# Mutating a minibinder against a fungal glutathione peroxidase

The target is a glutathione peroxidase from Basidiomycota.

Target sequence: MSVKQKTEDLIKSTKVVVFSKSWCPYCRQAKTTLGGHSDLPESDVTVVELDQVEDGDAIQAYLADKTGQRTVPNIFVSGTHLGGNDDLQKANSSGALKKQLTAAA

Starting binder sequence: DRLERSDEELSPRDMIEMMEIMEALARRSAELRRIYDSFVKEVHDADPKEIQRIYRRDYRRMLRVARRQ

Predicted starting complex, target first:
């Protein structure tokens, strides 16, 4: 399976996908913020630890090409690119994240 | 302690443990919070080869600051 196909399958696998590195403090913050949403059970969140998967560098490169964002966390909600931790925190504080989480029902 | 004293390569588990300790320290004072916030931004922007150096440096720095308080 190509890196493109694998990455796109991951993006569509659950409502929220977080491409992450296990040692990244911003990734930890993003996971905490997502875990605080009562409307978002853990089963609706896929976390991909790029430092712990064989093709993590290739996935990160593909995401940079797809989205313009090379950095982690790199977050997708219902298949749509949300962005990084700054984008998540802003969406959370404004209420836009809750709307996005419930819009695709 | 072990994480402070060692110059050996840090595993992902070591770095997670260091981050957890630094987060706890950051809650103790504004000075520790400022160091931690700067550390977070620097890790985000760093080349992969710099990550272990930044972790070791700021972990040790935060421990030193915490002991003075």
């Amino acid at each position: 399976m190509s890196v493109k196909q694998k990455t796109e399958d991951l993006i569509k696998s659950t409502k929220v996908v977080v491409f992450s590195k296990s040692w990244c403090p911003y990734c930890r913050q993003a996971k905490t913020t997502l875990g605080g949403h009562s409307d978002l059970p853990e089963s609706d969140v896929t976390v991909v630890e790029l430092d712990q998967v064989e093709d993590g560098d290739a996935i990160q490169a593909y995401l940079a090409d797809k989205t313009g964002q090379r950095t982690v966390p790199n977050i997708f909600v219902s298949g749509t690119h949300l962005g990084g931790n700054d984008d998540l925190q802003k969406a959370n504080s404004s209420g836009a994240l809750k709307k996005q989480l419930t819009a695709a029902a | 302690d072990r994480l402070e004293r060692s110059d050996e390569e840090l595993s992902p588990r070591d770095m997670i443990e260091m981050m957890e300790i630094m987060e706890a320290l950051a809650r103790r004072s504004a000075e520790l919070r400022r160091i931690y916030d700067s550390f977070v931004k620097e890790v985000h922007d760093a080349d992969p080869k710099e990550i272990q150096r930044i972790y070791r440096r700021d972990y040790r720095r935060m421990l030193r600051v915490a002991r003075r308080q």

All structures and binding effects described here are computed predictions, and none has been measured.

## Trial 1: V43Y

The calculation disfavors V43Y relative to the parent, the design being mutated, which here is the starting binder. V43, in binder helix 2, rests against the target's W23 and P25. With tyrosine there, the binder can no longer be placed reliably on the target. A likely reason is that a space suited to valine cannot take a large aromatic ring. The parent is kept.

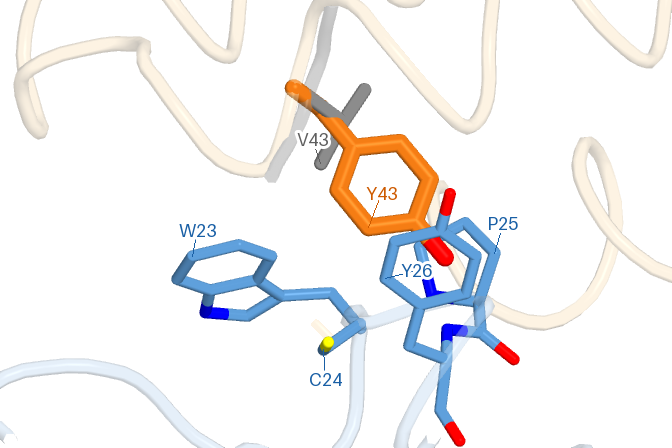
V43Y laid onto the parent's pose, with the old side chain in gray, the new one in orange and target residues W23, C24, P25 and Y26 in blue. Dashes in these pictures mark polar contacts in a single prediction; the text counts only contacts that most of the models share.

## Trial 2: H44R

H44R is also disfavored. The histidine, in binder helix 2, lies against target Y26 and T71, whereas the arginine variant has no dependable binding pose. Arginine replaces a compact ring with a long, flexible, positively charged side chain, and either the shape or the charge could be the difficulty. H44 stays.

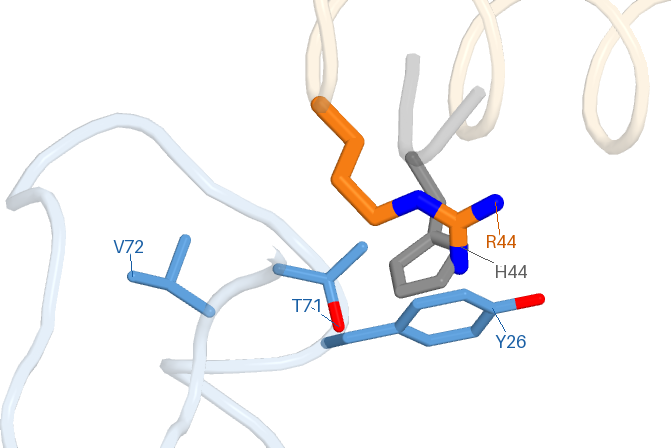
H44R beside target Y26, T71 and V72.

## Trial 3: P48D

The calculation strongly favors P48D. The proline, in binder helix 3, has no lasting contact with the target. Aspartate forms a salt bridge with target K21 and also leans against target W23.

There are apparent costs: the new negative charge sits near the target's like-charged D57, and binder F39 loses its contact with target P25. The new interactions seem to outweigh both, showing how an idle position at the edge of an interface can be put to use. The P48D variant becomes the parent.

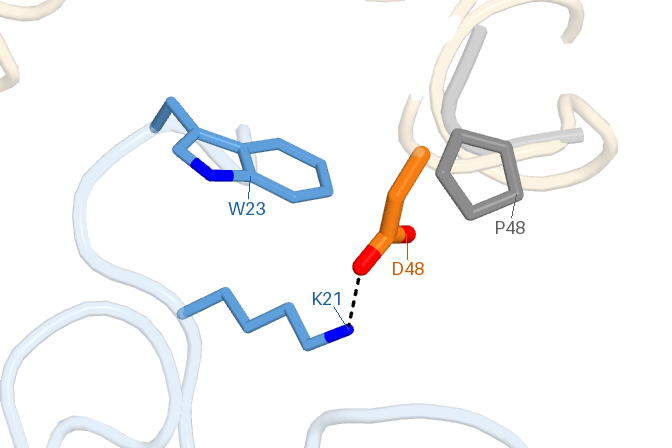
P48D with target K21 and W23.

## Trial 4: I16V

Against this new parent, I16V is disfavored. I16, in binder helix 1, sits against target S22, which valine only grazes. Valine keeps the branched, nonpolar character of isoleucine but is one carbon shorter, so the loss probably comes down to reach. Isoleucine is retained.

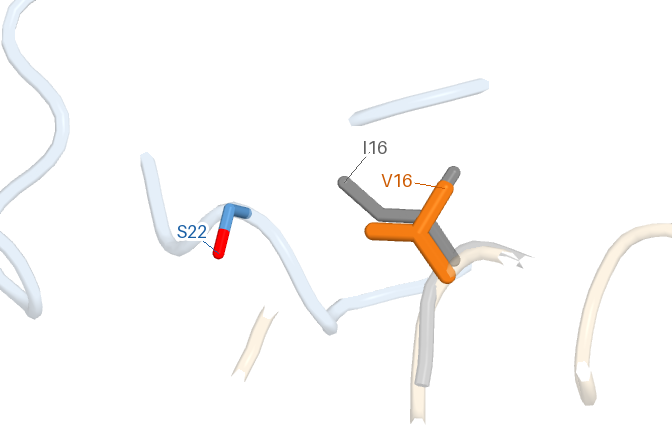
I16V next to target S22.

## Trial 5: V43I

V43I is strongly disfavored by the calculation. Isoleucine touches the same target residues as valine, W23 and P25, but binder D48 loses its contact with W23. The extra carbon may shift how the binder sits around the target tryptophan. Together with V43Y, this suggests that position 43 has little room to spare, and valine stays.

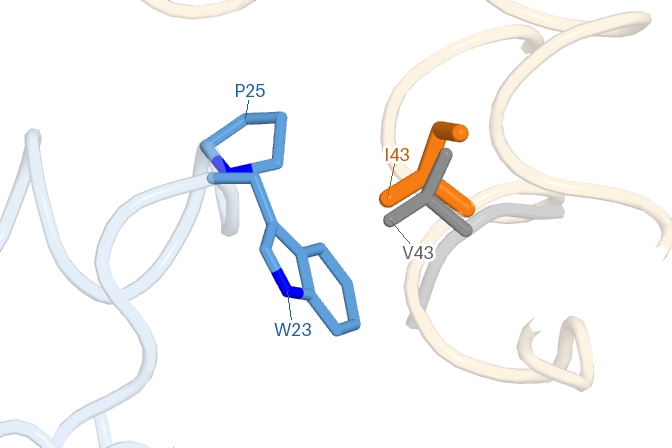
V43I with target W23 and P25.

## Trial 6: M19N

M19N leaves the prediction essentially unchanged. In the parent, this methionine in binder helix 1 contacts target P25 and R28. The shorter, polar asparagine keeps only P25, while binder F39 regains its own contact with that proline. The loss and the gain may offset each other. With no clear advantage, the mutation is not carried forward.

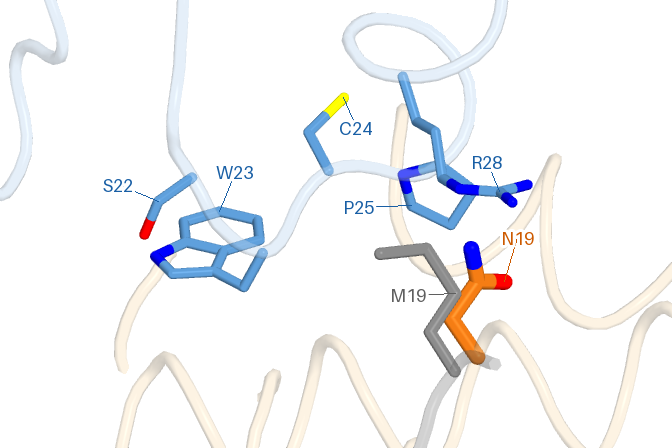
M19N among target S22, W23, C24, P25 and R28.

## Trial 7: Y55I

The calculation weighs heavily against Y55I. Y55, in binder helix 3, does two jobs: it lies against target W23 and hydrogen-bonds to that residue's backbone. The isoleucine variant yields no trustworthy pose. Isoleucine is hydrophobic but lacks both the ring and the hydroxyl, so this trial cannot tell which matters more. The parent keeps its tyrosine.

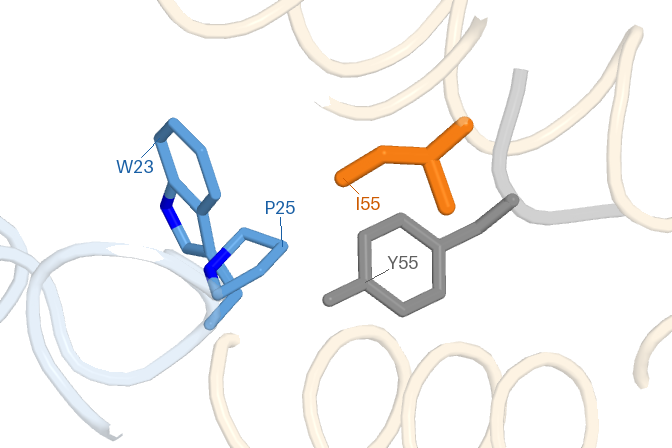
Y55I near target W23 and P25.

## Trial 8: I16T

I16T is strongly disfavored. Like valine, threonine at this helix 1 position makes only a glancing contact with target S22, where isoleucine fits closely. Threonine is about the size of valine, with a hydroxyl in place of one methyl group. Its poorer result suggests that polarity adds a penalty to the loss of reach, even beside a serine. I16 remains.

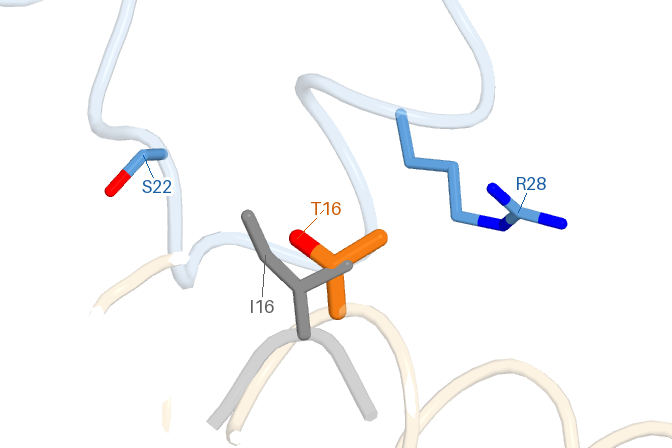
I16T with target S22 and R28.

## Trial 9: M15W

With M15W, the calculation turns sharply against the design. Both methionine and tryptophan at this position in binder helix 1 contact target W23. Two other contacts disappear, however: binder I16 with target S22, and binder D48 with target W23. The rigid indole plausibly crowds a region that flexible methionine can adapt to. The mutation is dropped.

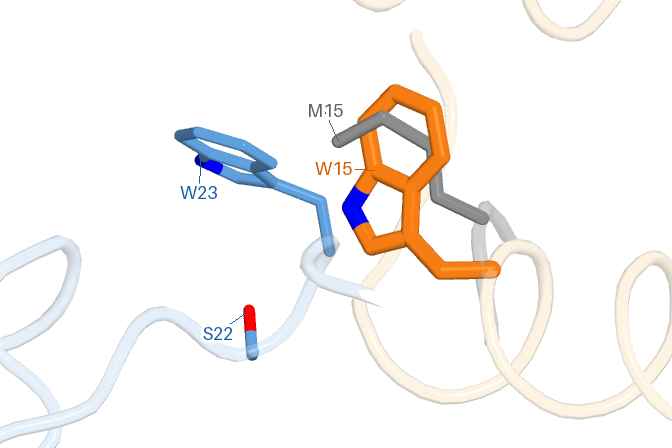
M15W beside target S22 and W23.

## Trial 10: I51L

I51L is disfavored by a wide margin. Leucine, in binder helix 3, still touches target W23 as isoleucine does. Nearby binder D48, though, loses its salt bridge to target K21 and its contact with W23, and it no longer sits close to target D57.

Leucine and isoleucine are isomers that differ in where the side chain branches. That change of shape appears sufficient to pull D48 away from its partners. I51 is kept.

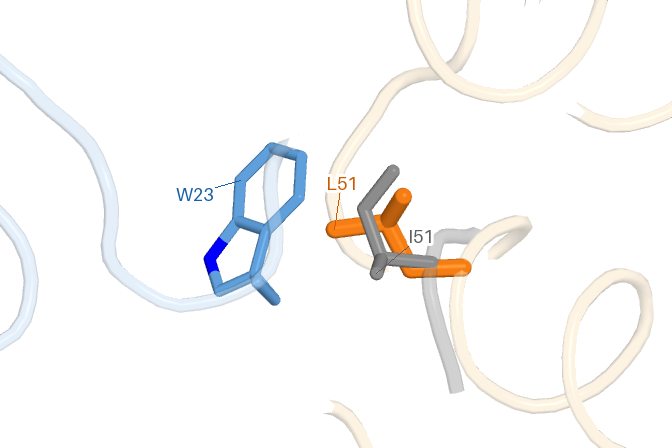
I51L against target W23.

## Trial 11: V40I

The calculation disfavors V40I. V40, in binder helix 2, meets target P25 and Y26, and isoleucine meets the same pair. The contacts alone do not explain the decline, although an added carbon could be unwelcome where the two surfaces already lie close. The parent is unchanged.

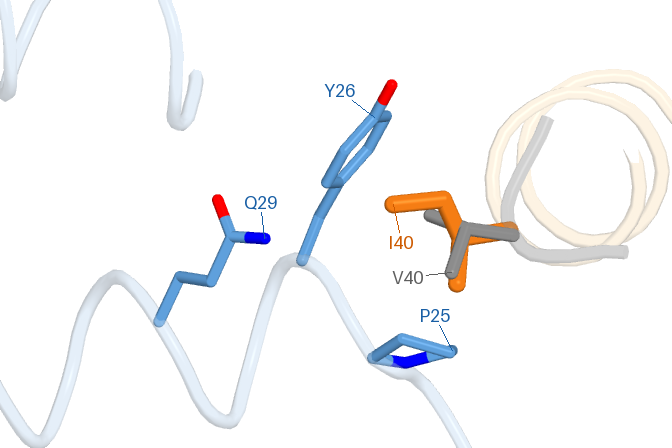
V40I facing target P25, Y26 and Q29.

## Trial 12: V40F

V40F is strongly disfavored. Valine's contacts with target P25 and Y26 give way to a complex whose arrangement is uncertain. In principle, phenylalanine could pair well with proline and tyrosine rings, but only if there is space for it. The result is consistent with crowding at position 40, and the mutation is not adopted.

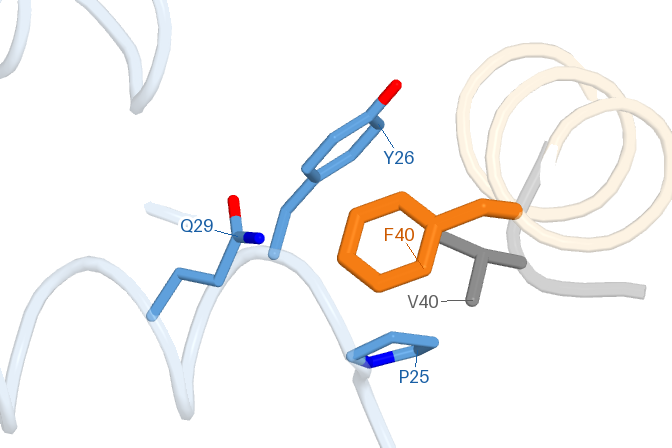
V40F facing target P25, Y26 and Q29.

## Trial 13: V40A

V40A is favored by the calculation. Alanine still contacts target P25 and Y26, and the neighboring binder residue F39 recovers its contact with P25.

The outcomes at this position follow size: alanine does best, then valine, isoleucine and phenylalanine. A reasonable inference is that a small side chain lets helix 2 settle closer to the target. The parent now carries P48D+V40A.

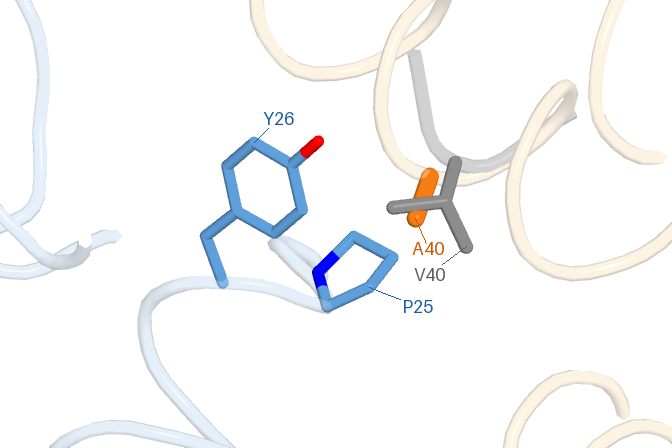
V40A with target P25 and Y26.

## Trial 14: Y36V

The calculation is about neutral on Y36V. The tyrosine, in binder helix 2, only brushes target P25, and valine makes no persistent contact. Elsewhere, binder E23 loses both its salt bridge and its packing with target R28. That these losses cost so little suggests the pairing is not essential in this design. Y36 is retained.

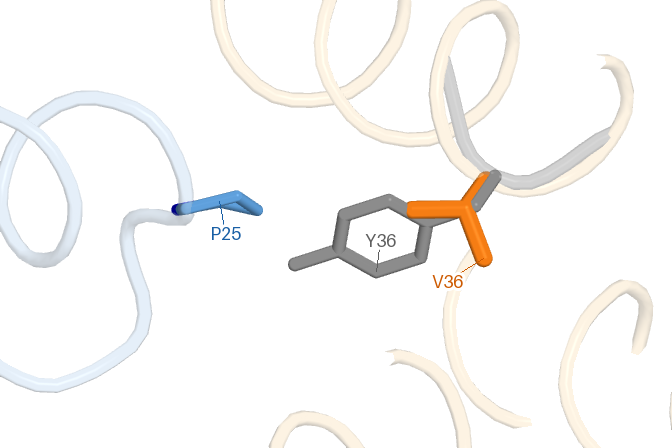
Y36V near target P25.

## Trial 15: A30P

The calculation favors A30P. Neither alanine nor proline at this position in binder helix 2 makes a sustained contact with the target, so the interface does not explain the gain. Proline restricts the backbone and usually disrupts the middle of a helix, though it can suit a helix's first turn. An effect on the binder's own shape is possible but unproven. The parent becomes P48D+V40A+A30P.

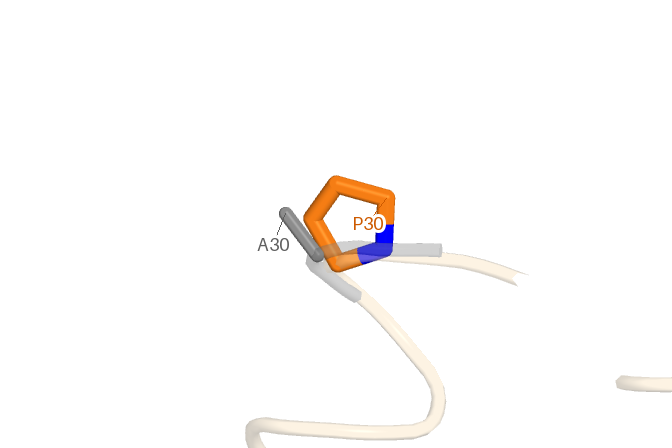
A30P, with no target residue close enough to be drawn.

## Trial 16: I51A

I51A is disfavored. Alanine remains in contact with target W23, but it offers much less nonpolar surface than isoleucine. Binder D48 is no longer near the like-charged target D57, a relief that evidently does not compensate. Since leucine also falls short here, position 51 seems to need isoleucine's shape as well as its bulk. The parent stands.

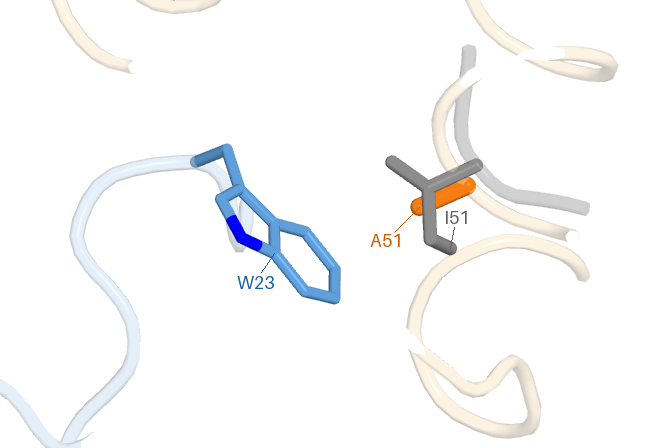
I51A against target W23.

## Trial 17: D58T

D58T, too, is disfavored by the calculation. This position in binder helix 3 has no regular contact with the target as either aspartate or threonine, so the cause is not visible at the interface. Removing a negative charge from an arginine-rich stretch of the binder might unsettle the helix. D58 stays.

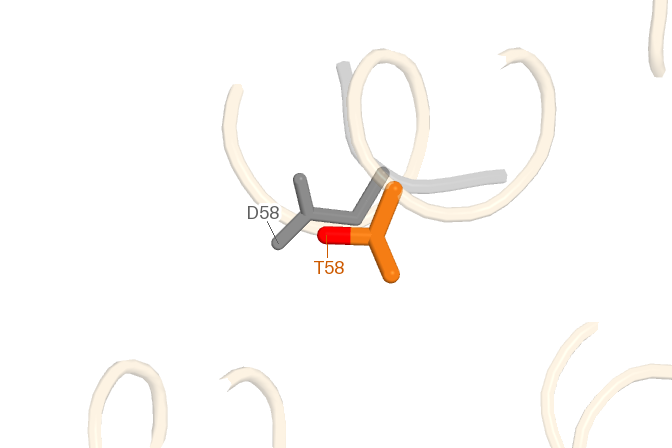
D58T, with no target residue near enough to be shown.

## Trial 18: P12N

P12N is neither favored nor disfavored to any clear degree. The proline, in binder helix 1, lightly touches target S22, D51 and Q52, while asparagine makes a hydrogen bond to target D51. A hydrogen bond at the rim of an interface competes with water, which may be why this one brings no evident predicted benefit. The parent keeps P12.

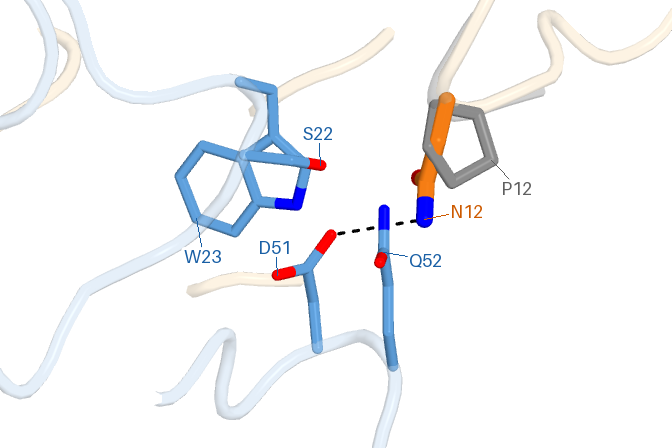
P12N among target S22, W23, D51 and Q52.

## Trial 19: K41F

The calculation disfavors K41F. Lysine and phenylalanine at this position in binder helix 2 both merely skim target Y26, so the new ring gains no substantial partner. Binder M19 picks up a contact with target W23, which does not explain the decline. Trading a charged surface residue for a poorly buried hydrophobic one may be the cost. K41 is kept.

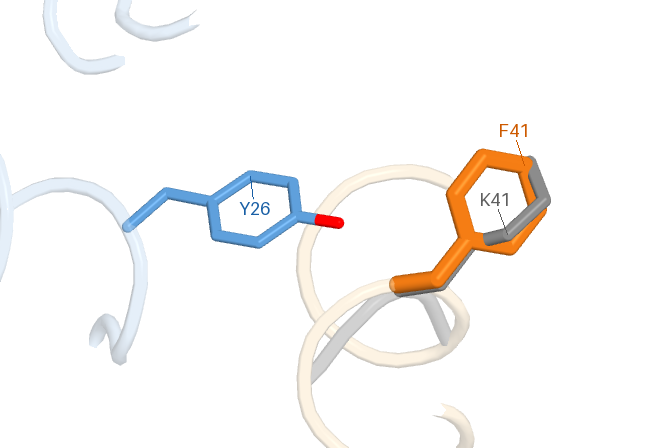
K41F beside target Y26.

## The final design

The best design overall is P48D+V40A+A30P. The calculation strongly favors it over the starting binder and models its interface with confidence.

Final binder sequence: DRLERSDEELSPRDMIEMMEIMEALARRSPELRRIYDSFAKEVHDADDKEIQRIYRRDYRRMLRVARRQ

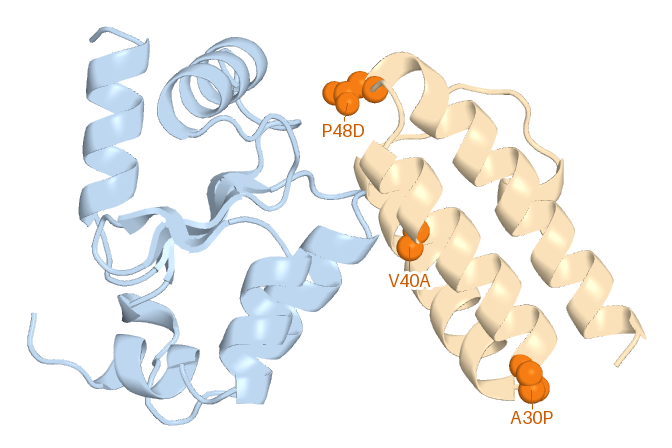
The whole final complex, with the target in pale blue, the binder in pale orange and the side chains that differ from the start as orange spheres.

## What this target wants from a binder

The predictions favor a close, precisely sized fit around target W23, P25 and Y26. Binder M15, V43, D48, I51 and Y55 surround W23. Flexible methionine is preferred to tryptophan at 15, valine to larger residues at 43, and isoleucine to leucine or alanine at 51. Tyrosine at 55 supplies both a ring and a hydrogen bond to the target backbone.

Facing target P25 and Y26, the calculation prefers a small side chain at binder position 40, with alanine the best of those tried and F39 alongside it against P25. Histidine is favored over arginine at 44, next to target Y26 and T71. Position 16 appears to need a nonpolar side chain long enough to reach target S22.

At the rim, the largest predicted gain comes from aspartate at binder position 48, which pairs with target K21. Binder E20 and E23 form salt bridges with target R28, although neither was mutated and the E23 bridge seems dispensable. Binder positions 12, 19 and 36 tolerate the substitutions tried. Away from the target, proline at 30 and aspartate at 58 are favored for reasons the contacts do not reveal.

The predictions argue against added bulk at binder positions 15, 40 and 43, shorter or polar side chains at 16, loss of the tyrosine at 55, a poorly buried aromatic ring at 41, and changes that pull D48 away from target K21 and W23.